Designing a minibinder against a GNAT family N-acetyltransferase

The surface the binder covered ran across strands, helices and loops of a GNAT family N-acetyltransferase from Lactobacillaceae, mixing nonpolar patches with charged side chains. All structures and binding effects described here were predicted, and none was measured.

Target sequence: MICSVIIKNNKLAFQEYKTMSQKLSFQKASENDLEQIVSMYRISFKKLYDRYHDEKTSPYKEPAEVIQRKIRQNSSFFFFITEDRVRVGLIRVMLDPKQPNAKISPLLVLPSFQGQKIAQHALAAIENLFPDIKTWYVDTIKQEDKLVHLYLKCGYKIIEDKNQNIQPGMDLVFFSKES

Starting binder, 74 residues: MSLDDEFNKVLNEKYVKIRQILRRHDGDLSEDELVDIFVELVMKSIGISEEEAREVLRRKLREIWIKFWGSDPI

In silico complex, binder last:
Amino acid sequence: MICSVIIKNNKLAFQEYKTMSQKLSFQKASENDLEQIVSMYRISFKKLYDRYHDEKTSPYKEPAEVIQRKIRQNSSFFFFITEDRVRVGLIRVMLDPKQPNAKISPLLVLPSFQGQKIAQHALAAIENLFPDIKTWYVDTIKQEDKLVHLYLKCGYKIIEDKNQNIQPGMDLVFFSKES
Amino acid sequence: MSLDDEFNKVLNEKYVKIRQILRRHDGDLSEDELVDIFVELVMKSIGISEEEAREVLRRKLREIWIKFWGSDPI
Repeated sequence: MICSVIIKNNKLAFQEYKTMSQKLSFQKASENDLEQIVSMYRISFKKLYDRYHDEKTSPYKEPAEVIQRKIRQNSSFFFFITEDRVRVGLIRVMLDPKQPNAKISPLLVLPSFQGQKIAQHALAAIENLFPDIKTWYVDTIKQEDKLVHLYLKCGYKIIEDKNQNIQPGMDLVFFSKES
Repeated sequence: MSLDDEFNKVLNEKYVKIRQILRRHDGDLSEDELVDIFVELVMKSIGISEEEAREVLRRKLREIWIKFWGSDPI
């Protein structure tokens, strides 16, 4: 019986979790999953890279070595977003070492599964895996109206006066959500 | 302009450079290591002493974490 969701070792012990509103679950990734995670980065960030040509900060070309180090970090967790045992997306949770805060980066859904509210449901469900977290952080591209709308709909609020220009026509906007 | 305002201006103007430096260090830095890496940049950018630069860096660690860690938008 895997439906009994128990977090016995607080933020590091994970079990498959399903939400009441959708059959999403999270499967913790390991270094064995590096090739698939790299593939998901390349597939999922290509459209944004093609639009902005952000050569300096885009995750599109992030080296596999850097992604591997993110998997190894003690305060960093990659989860596959699964729907009926299919890996449809990826979400990374980073824990603040000093405060009960977490940052999500990245959140991606494979293009063939977009438009099904998977990202919305994953954002809601991930909070249940981390019940001790009081504040959640994300950032996205200000000019991507659909991404901004996603986070606002999920209860995130814009952090005023923190916008960050990356290049002409591309700015980051930062969000927080209290749990 | 206050020291905190000048510091925030440095973070905004040097955002890409700071991200590239942090990526080189694997993003798993202690507080002292983060301060050590950026003290010279802050001193030169604001024109303050090493002691003042270290003090503002330590005070602003949470804002640095929020601004720079894991900036992989969807």

The binder met the target through its first and third helices, the loop and helix between them, and a C-terminal tail. Each variant was compared with its parent, the best design up to that point. Edits always refer to the binder.

With Y15E, Q20R and I74V, binding was likely to be far poorer. The variant could not be placed reliably on the target. In the parent, Y15 on the first helix lay against target Q164, I166 and L172, a largely nonpolar patch that may suit glutamate badly. Binder Q20 had only grazed target K56, while I74 had touched target leucines. No single edit could be blamed.

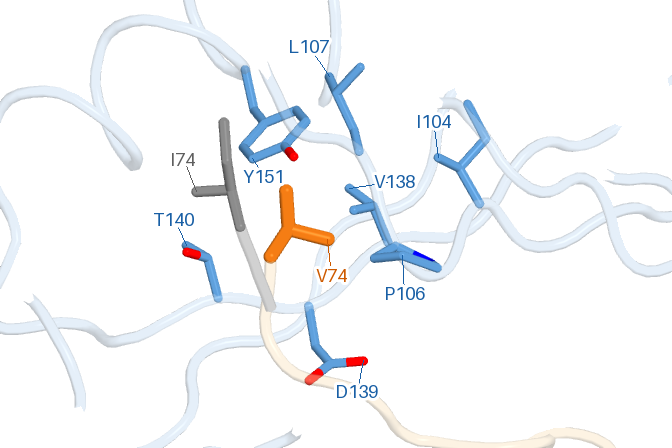
I74V near target P106, L107 and Y151, with the old side chain gray, the new one orange and target residues blue. Here and below, any dashes link polar atoms that lie close in one sampled model; the text follows the consensus of the predictions, so the two can differ.

The modeled complex suggested that P73Y and I74V, both in the tail, tightened binding. Proline had touched target T140 and I141. Tyrosine spread across target T57, S58, P59, I141, M170 and L172 and hydrogen-bonded to D54, plausibly suiting a nonpolar site with a polar edge. Binder V74 nestled against target F45, P106 and L147, forming backbone hydrogen bonds with L107 and D139. Both edits were carried forward.

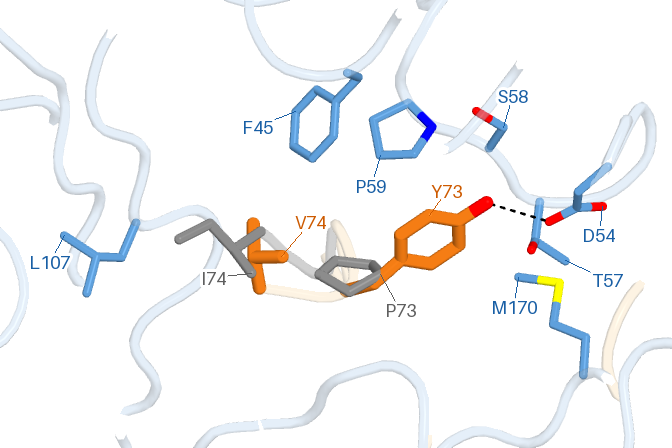
P73Y and I74V among target F45, D54, P59, L107 and M170.

D28H and G70A probably impaired binding. In the first loop, histidine touched target P97 where aspartate had touched N74. In the tail, glycine's backbone hydrogen bond to target S105 gave way to a glancing contact, perhaps because alanine restricted the backbone.

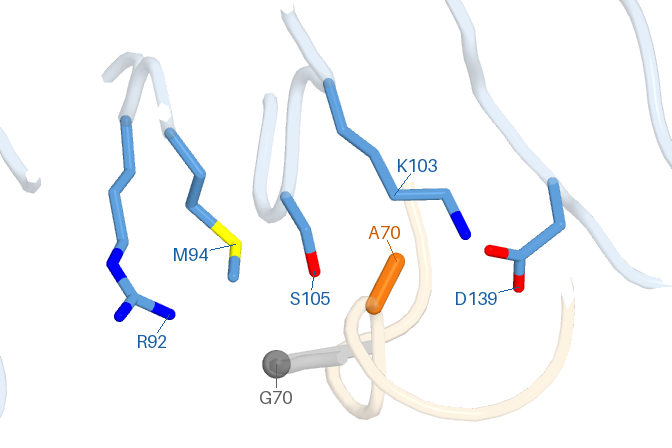
G70A beside target M94, K103 and S105.

Once V16Q and Y73L were made, binding was likely to be much poorer. Position 16 still touched target K56. Leucine, however, retained only target P59 and L172 from tyrosine's broad footprint and had no hydroxyl to offer D54. Nonpolar character alone seemed insufficient here.

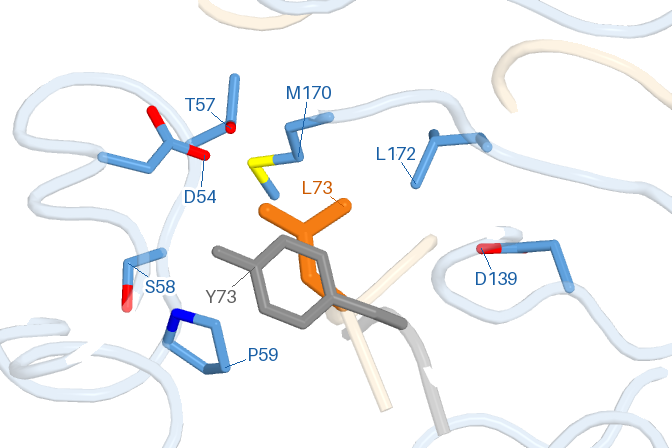
Y73L near target D54, P59, M170 and L172.

Modeling suggested that R19V, I66V and Y73G greatly loosened binding. No dependable arrangement of the complex emerged. Each edit shortened a contacting side chain: binder R19 had rested on target T57, and I66, in the third helix, on target Y137. Removing the tyrosine ring was a plausible cause, though it was not tested alone.

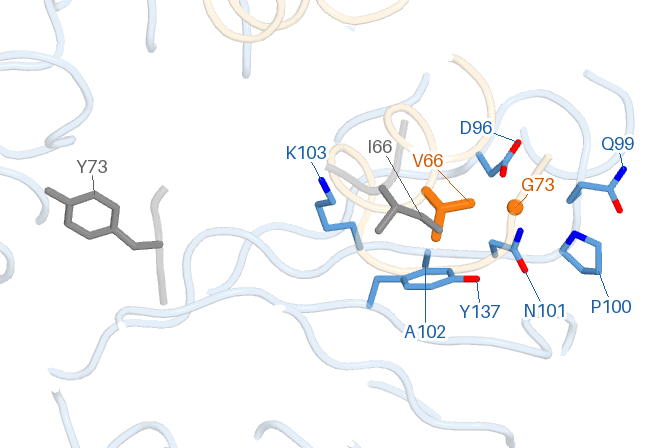
The Y73G and I66V variant superimposed on the parent's pose, with target A102, K103 and Y137.

W69E and G70M probably weakened binding. Glutamate preserved tryptophan's contact with target M94 and its backbone hydrogen bond to K103, though it offered less nonpolar surface. Methionine reached target L172 but lacked glycine's bond to S105, a trade that may have been unfavorable.

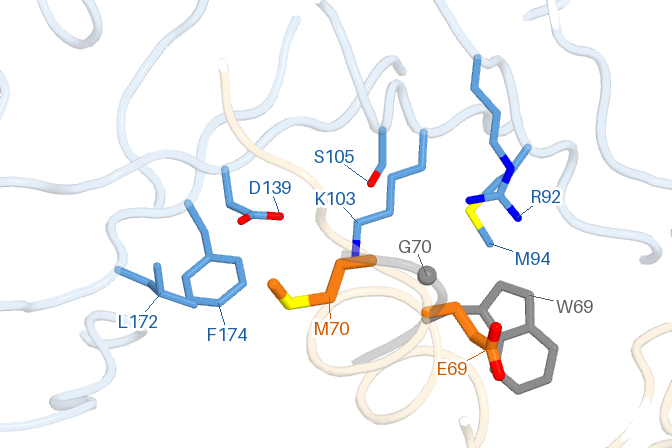
G70M and W69E near target M94, K103, S105 and L172.

With K67R and Y73P, poorer binding was expected. Arginine kept the third helix's hydrogen bond to target Q164 but lost lysine's contact with F174. The restored proline touched only target L172, again suggesting that the site rewarded a larger ring.

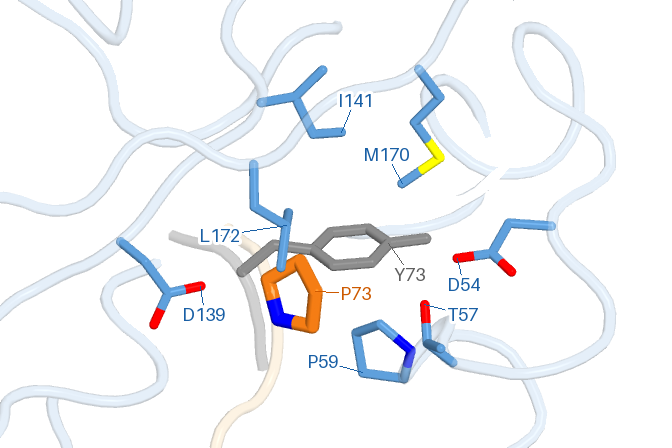
Y73P beside target D54, P59 and L172.

The model indicated that Y15M, D26H and S71N loosened binding severely. The binder's placement became uncertain, so only the parent's contacts offered clues. The edits replaced the ring lying on target I166 and L172, a loop residue with a backbone hydrogen bond to target Q73, and a serine bonded to target D139.

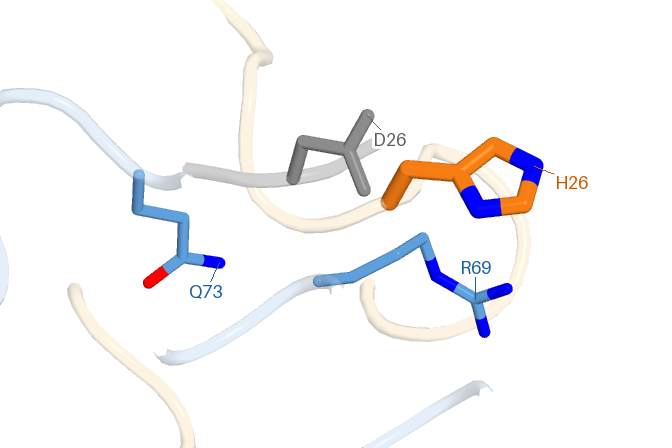
D26H superimposed on the parent's pose, near target R69 and Q73.

V16E, G27H and G70Y probably impaired binding badly. No trustworthy complex was obtained. Binder V16 had touched target K56, and G27 had brushed target Q73. Replacing two loop glycines with rings may have distorted the backbone, including the stretch bonded to target S105.

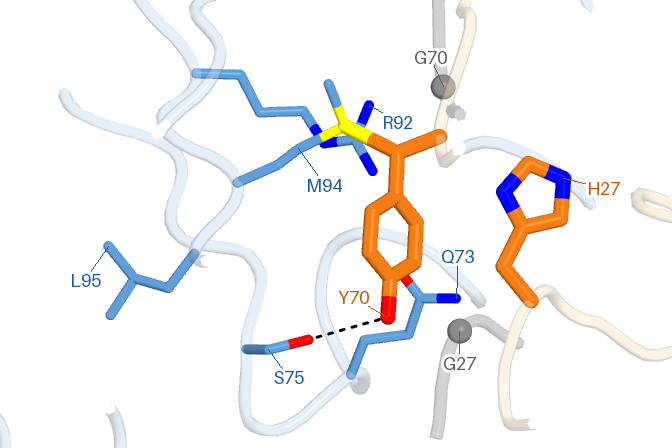
G70Y and G27H with target Q73, S75, R92 and M94.

If D26T and W65K were made, binding was likely to be far poorer. The binder had no convincing position on the target. In the parent, W65 on the third helix covered target D96, N101, A102, K103 and Y137, a surface that a thin, charged lysine would presumably fill poorly. The edit at the loop contacting target Q73 could also have contributed.

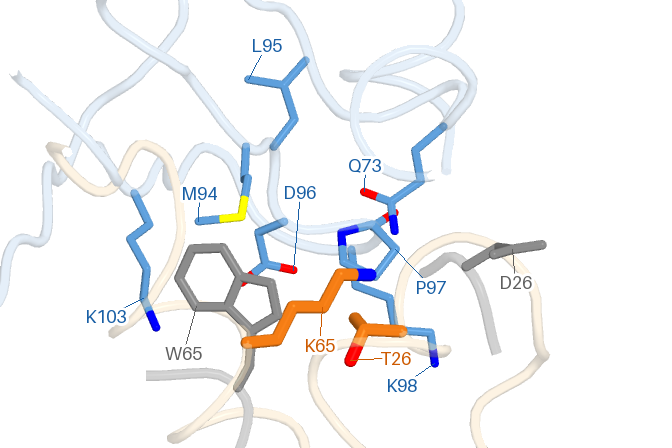
W65K and D26T superimposed on the parent's pose, with target Q73, D96 and K103.

The modeled complex suggested that G70V and D72Q loosened binding. Valine touched target K103 and S105 without glycine's hydrogen bond. Binder D72 had formed a salt bridge with target K70 and hydrogen bonds to Y41 and S105, whereas glutamine made only faint contacts. Those bonds apparently mattered more than any repulsion between the aspartate and target E62.

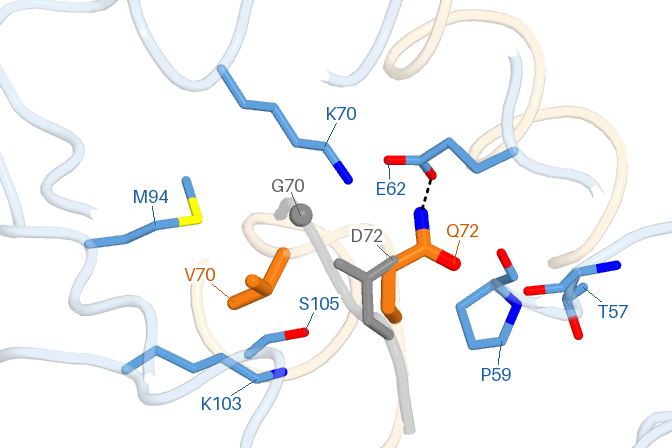
D72Q and G70V near target E62, K70, K103 and S105.

D26L and Y73K probably weakened binding greatly. The complex could not be modeled with confidence. Lysine might in principle pair with target D54, but it lacked the flat ring that had lain against target P59, M170 and L172. Leucine also removed a charge from the loop beside target Q73.

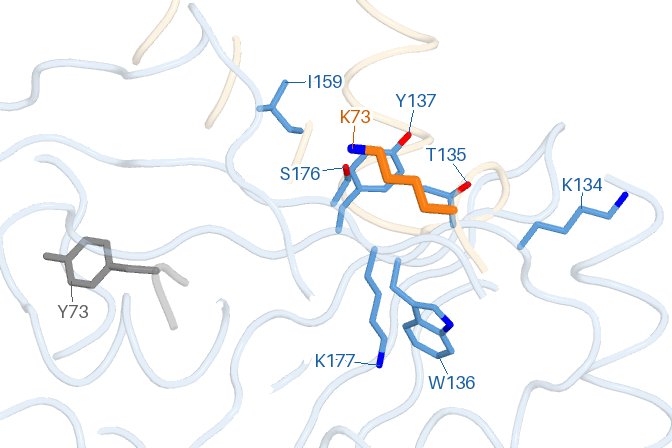
Y73K superimposed on the parent's pose, with target K134, W136 and Y137.

With R24N and E63D, binding was likely to be better. At the end of the first helix, asparagine brushed target R69, where arginine had made no stable contact. The shorter acid at position 63 kept its salt bridge to target K162. Binder R23 gained a backbone hydrogen bond to target R69, and binder K67 reached K162. Less positive charge near target R69 may have helped. Both edits were kept.

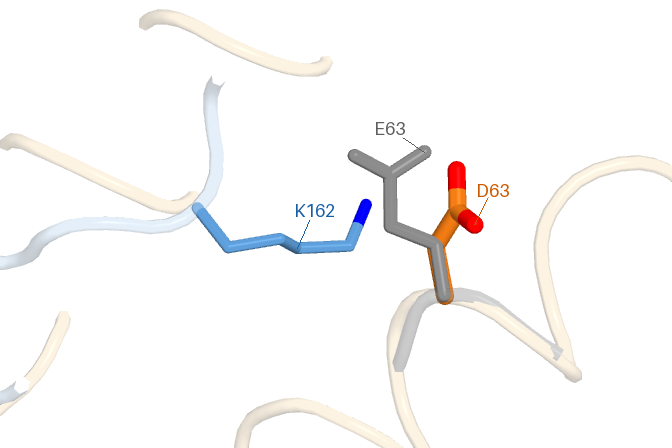
E63D beside target K162.

Modeling suggested that R23E and W65F loosened binding. Binder R23 had formed a salt bridge with target E62 and touched target V66. Glutamate lost both and set like charges together. Phenylalanine preserved tryptophan's contacts and added target L95, making the charge reversal the likelier cause.

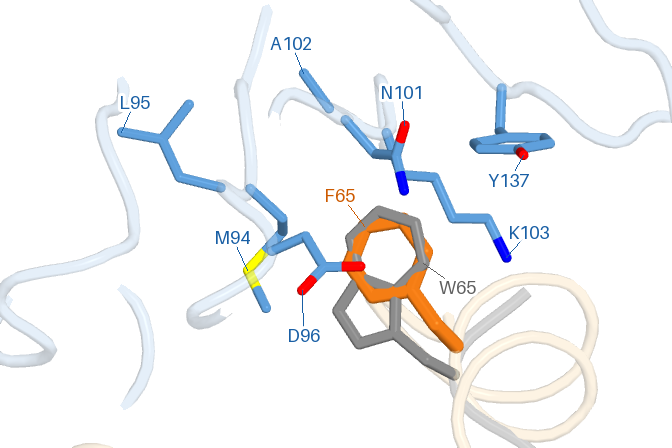
W65F near target L95, D96, K103 and Y137.

R19Y and W65F probably impaired binding. Tyrosine still touched target T57 and hydrogen-bonded to its backbone. Phenylalanine lost target N101, and binder W69 lost its backbone bond to K103, but other contacts appeared, so the explanation remained unclear.

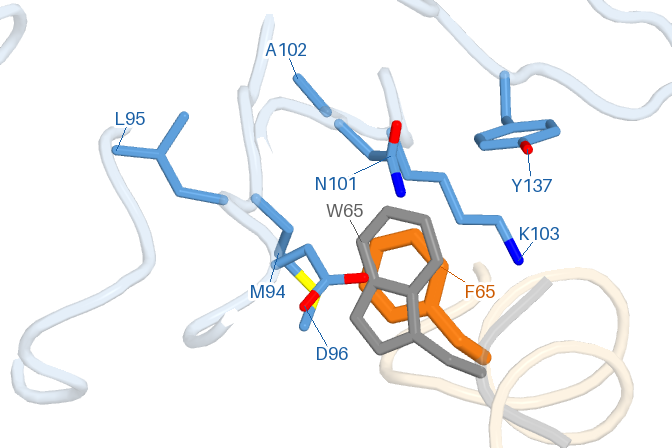
W65F with target N101, A102, K103 and Y137.

Once N12K, V16F and S71G were made, better binding was expected. Lysine retained the backbone hydrogen bond to target Q164. Phenylalanine extended valine's contact with target K56 to T57 and I166, plausibly filling space beside the first helix. Binder G71 gave up serine's bond to target K103 and took over the backbone bond to S105 from G70. Binder D26 also gained a salt bridge to target R69. All three edits passed into the new parent.

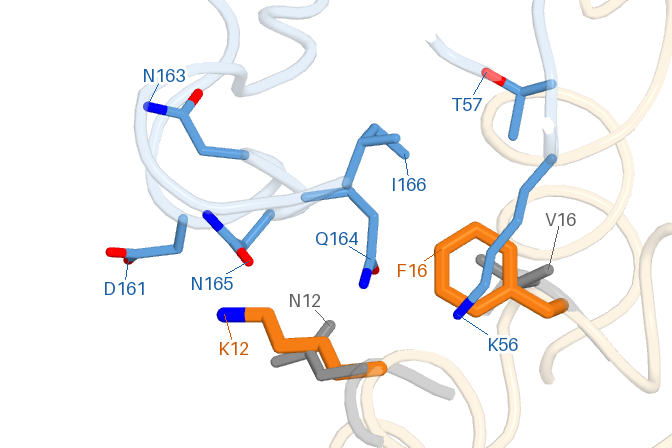
V16F and N12K near target K56, T57, Q164 and I166.

The model indicated that R19S and D28S loosened binding. Serine at 19 no longer reached target T57. Binder D28 had touched target Q73 and N74 and hydrogen-bonded to N74 and S75, while its replacement merely skimmed Q73. Both serines seemed too short to maintain these polar links.

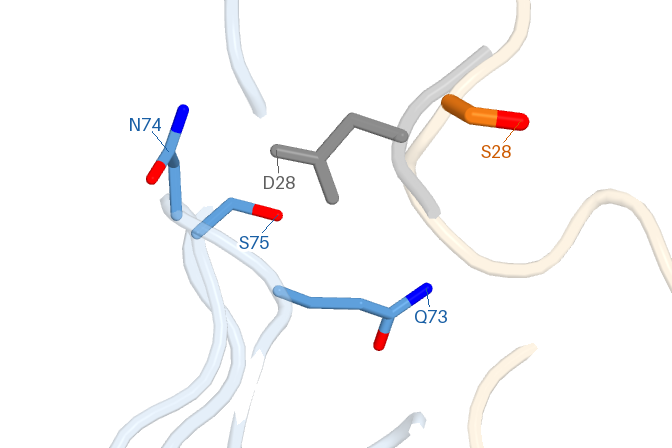
D28S beside target Q73, N74 and S75.

W65F and K67M probably made no real difference to binding. Phenylalanine covered the same target residues as tryptophan, plus L95. Methionine lost the hydrogen bond to target Q164 but kept F174 and reached K162. Gains and losses may have balanced, and the parent was retained.

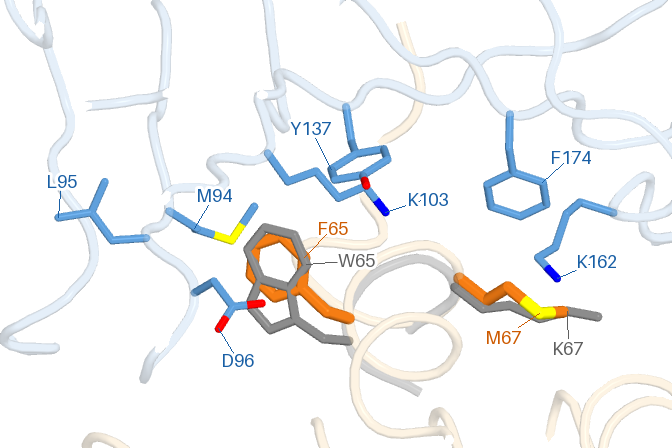
W65F and K67M near target L95, Y137, K162 and F174.

The best design overall carried N12K, V16F, R24N, E63D, S71G, P73Y and I74V. It was predicted to bind far better than the starting design, with a confidently modeled interface.

Final binder: MSLDDEFNKVLKEKYFKIRQILRNHDGDLSEDELVDIFVELVMKSIGISEEEAREVLRRKLRDIWIKFWGGDYV

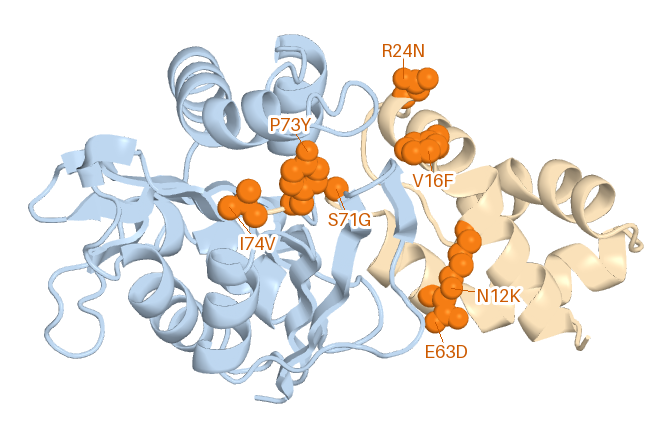
The final complex, with the target pale blue, the binder pale orange and side chains that differ from the start as orange spheres.

Because edits always came in groups, the preferences of individual positions remained inferences. The predictions favored a tail with tyrosine at 73, spanning target D54, P59, M170 and L172, and aspartate at 72, facing target Y41 and K70. Glycines at 70 and 71 accompanied a backbone bond to target S105, while valine at 74 sat against target F45 and L147.

On the binder's helices, they favored aromatic rings at 15 and 16 near target I166, and at 65 over target K103 and Y137, where phenylalanine could be tolerated. Favored polar pairings were binder R19 with target T57, R23 with target E62, D26 with target R69, D28 with target N74 and S75, and D63 with target K162. The predictions argued against replacing Y73 or G70, neutralizing D72, putting charges in place of the contacting aromatic rings, and placing an acid opposite target E62 at position 23.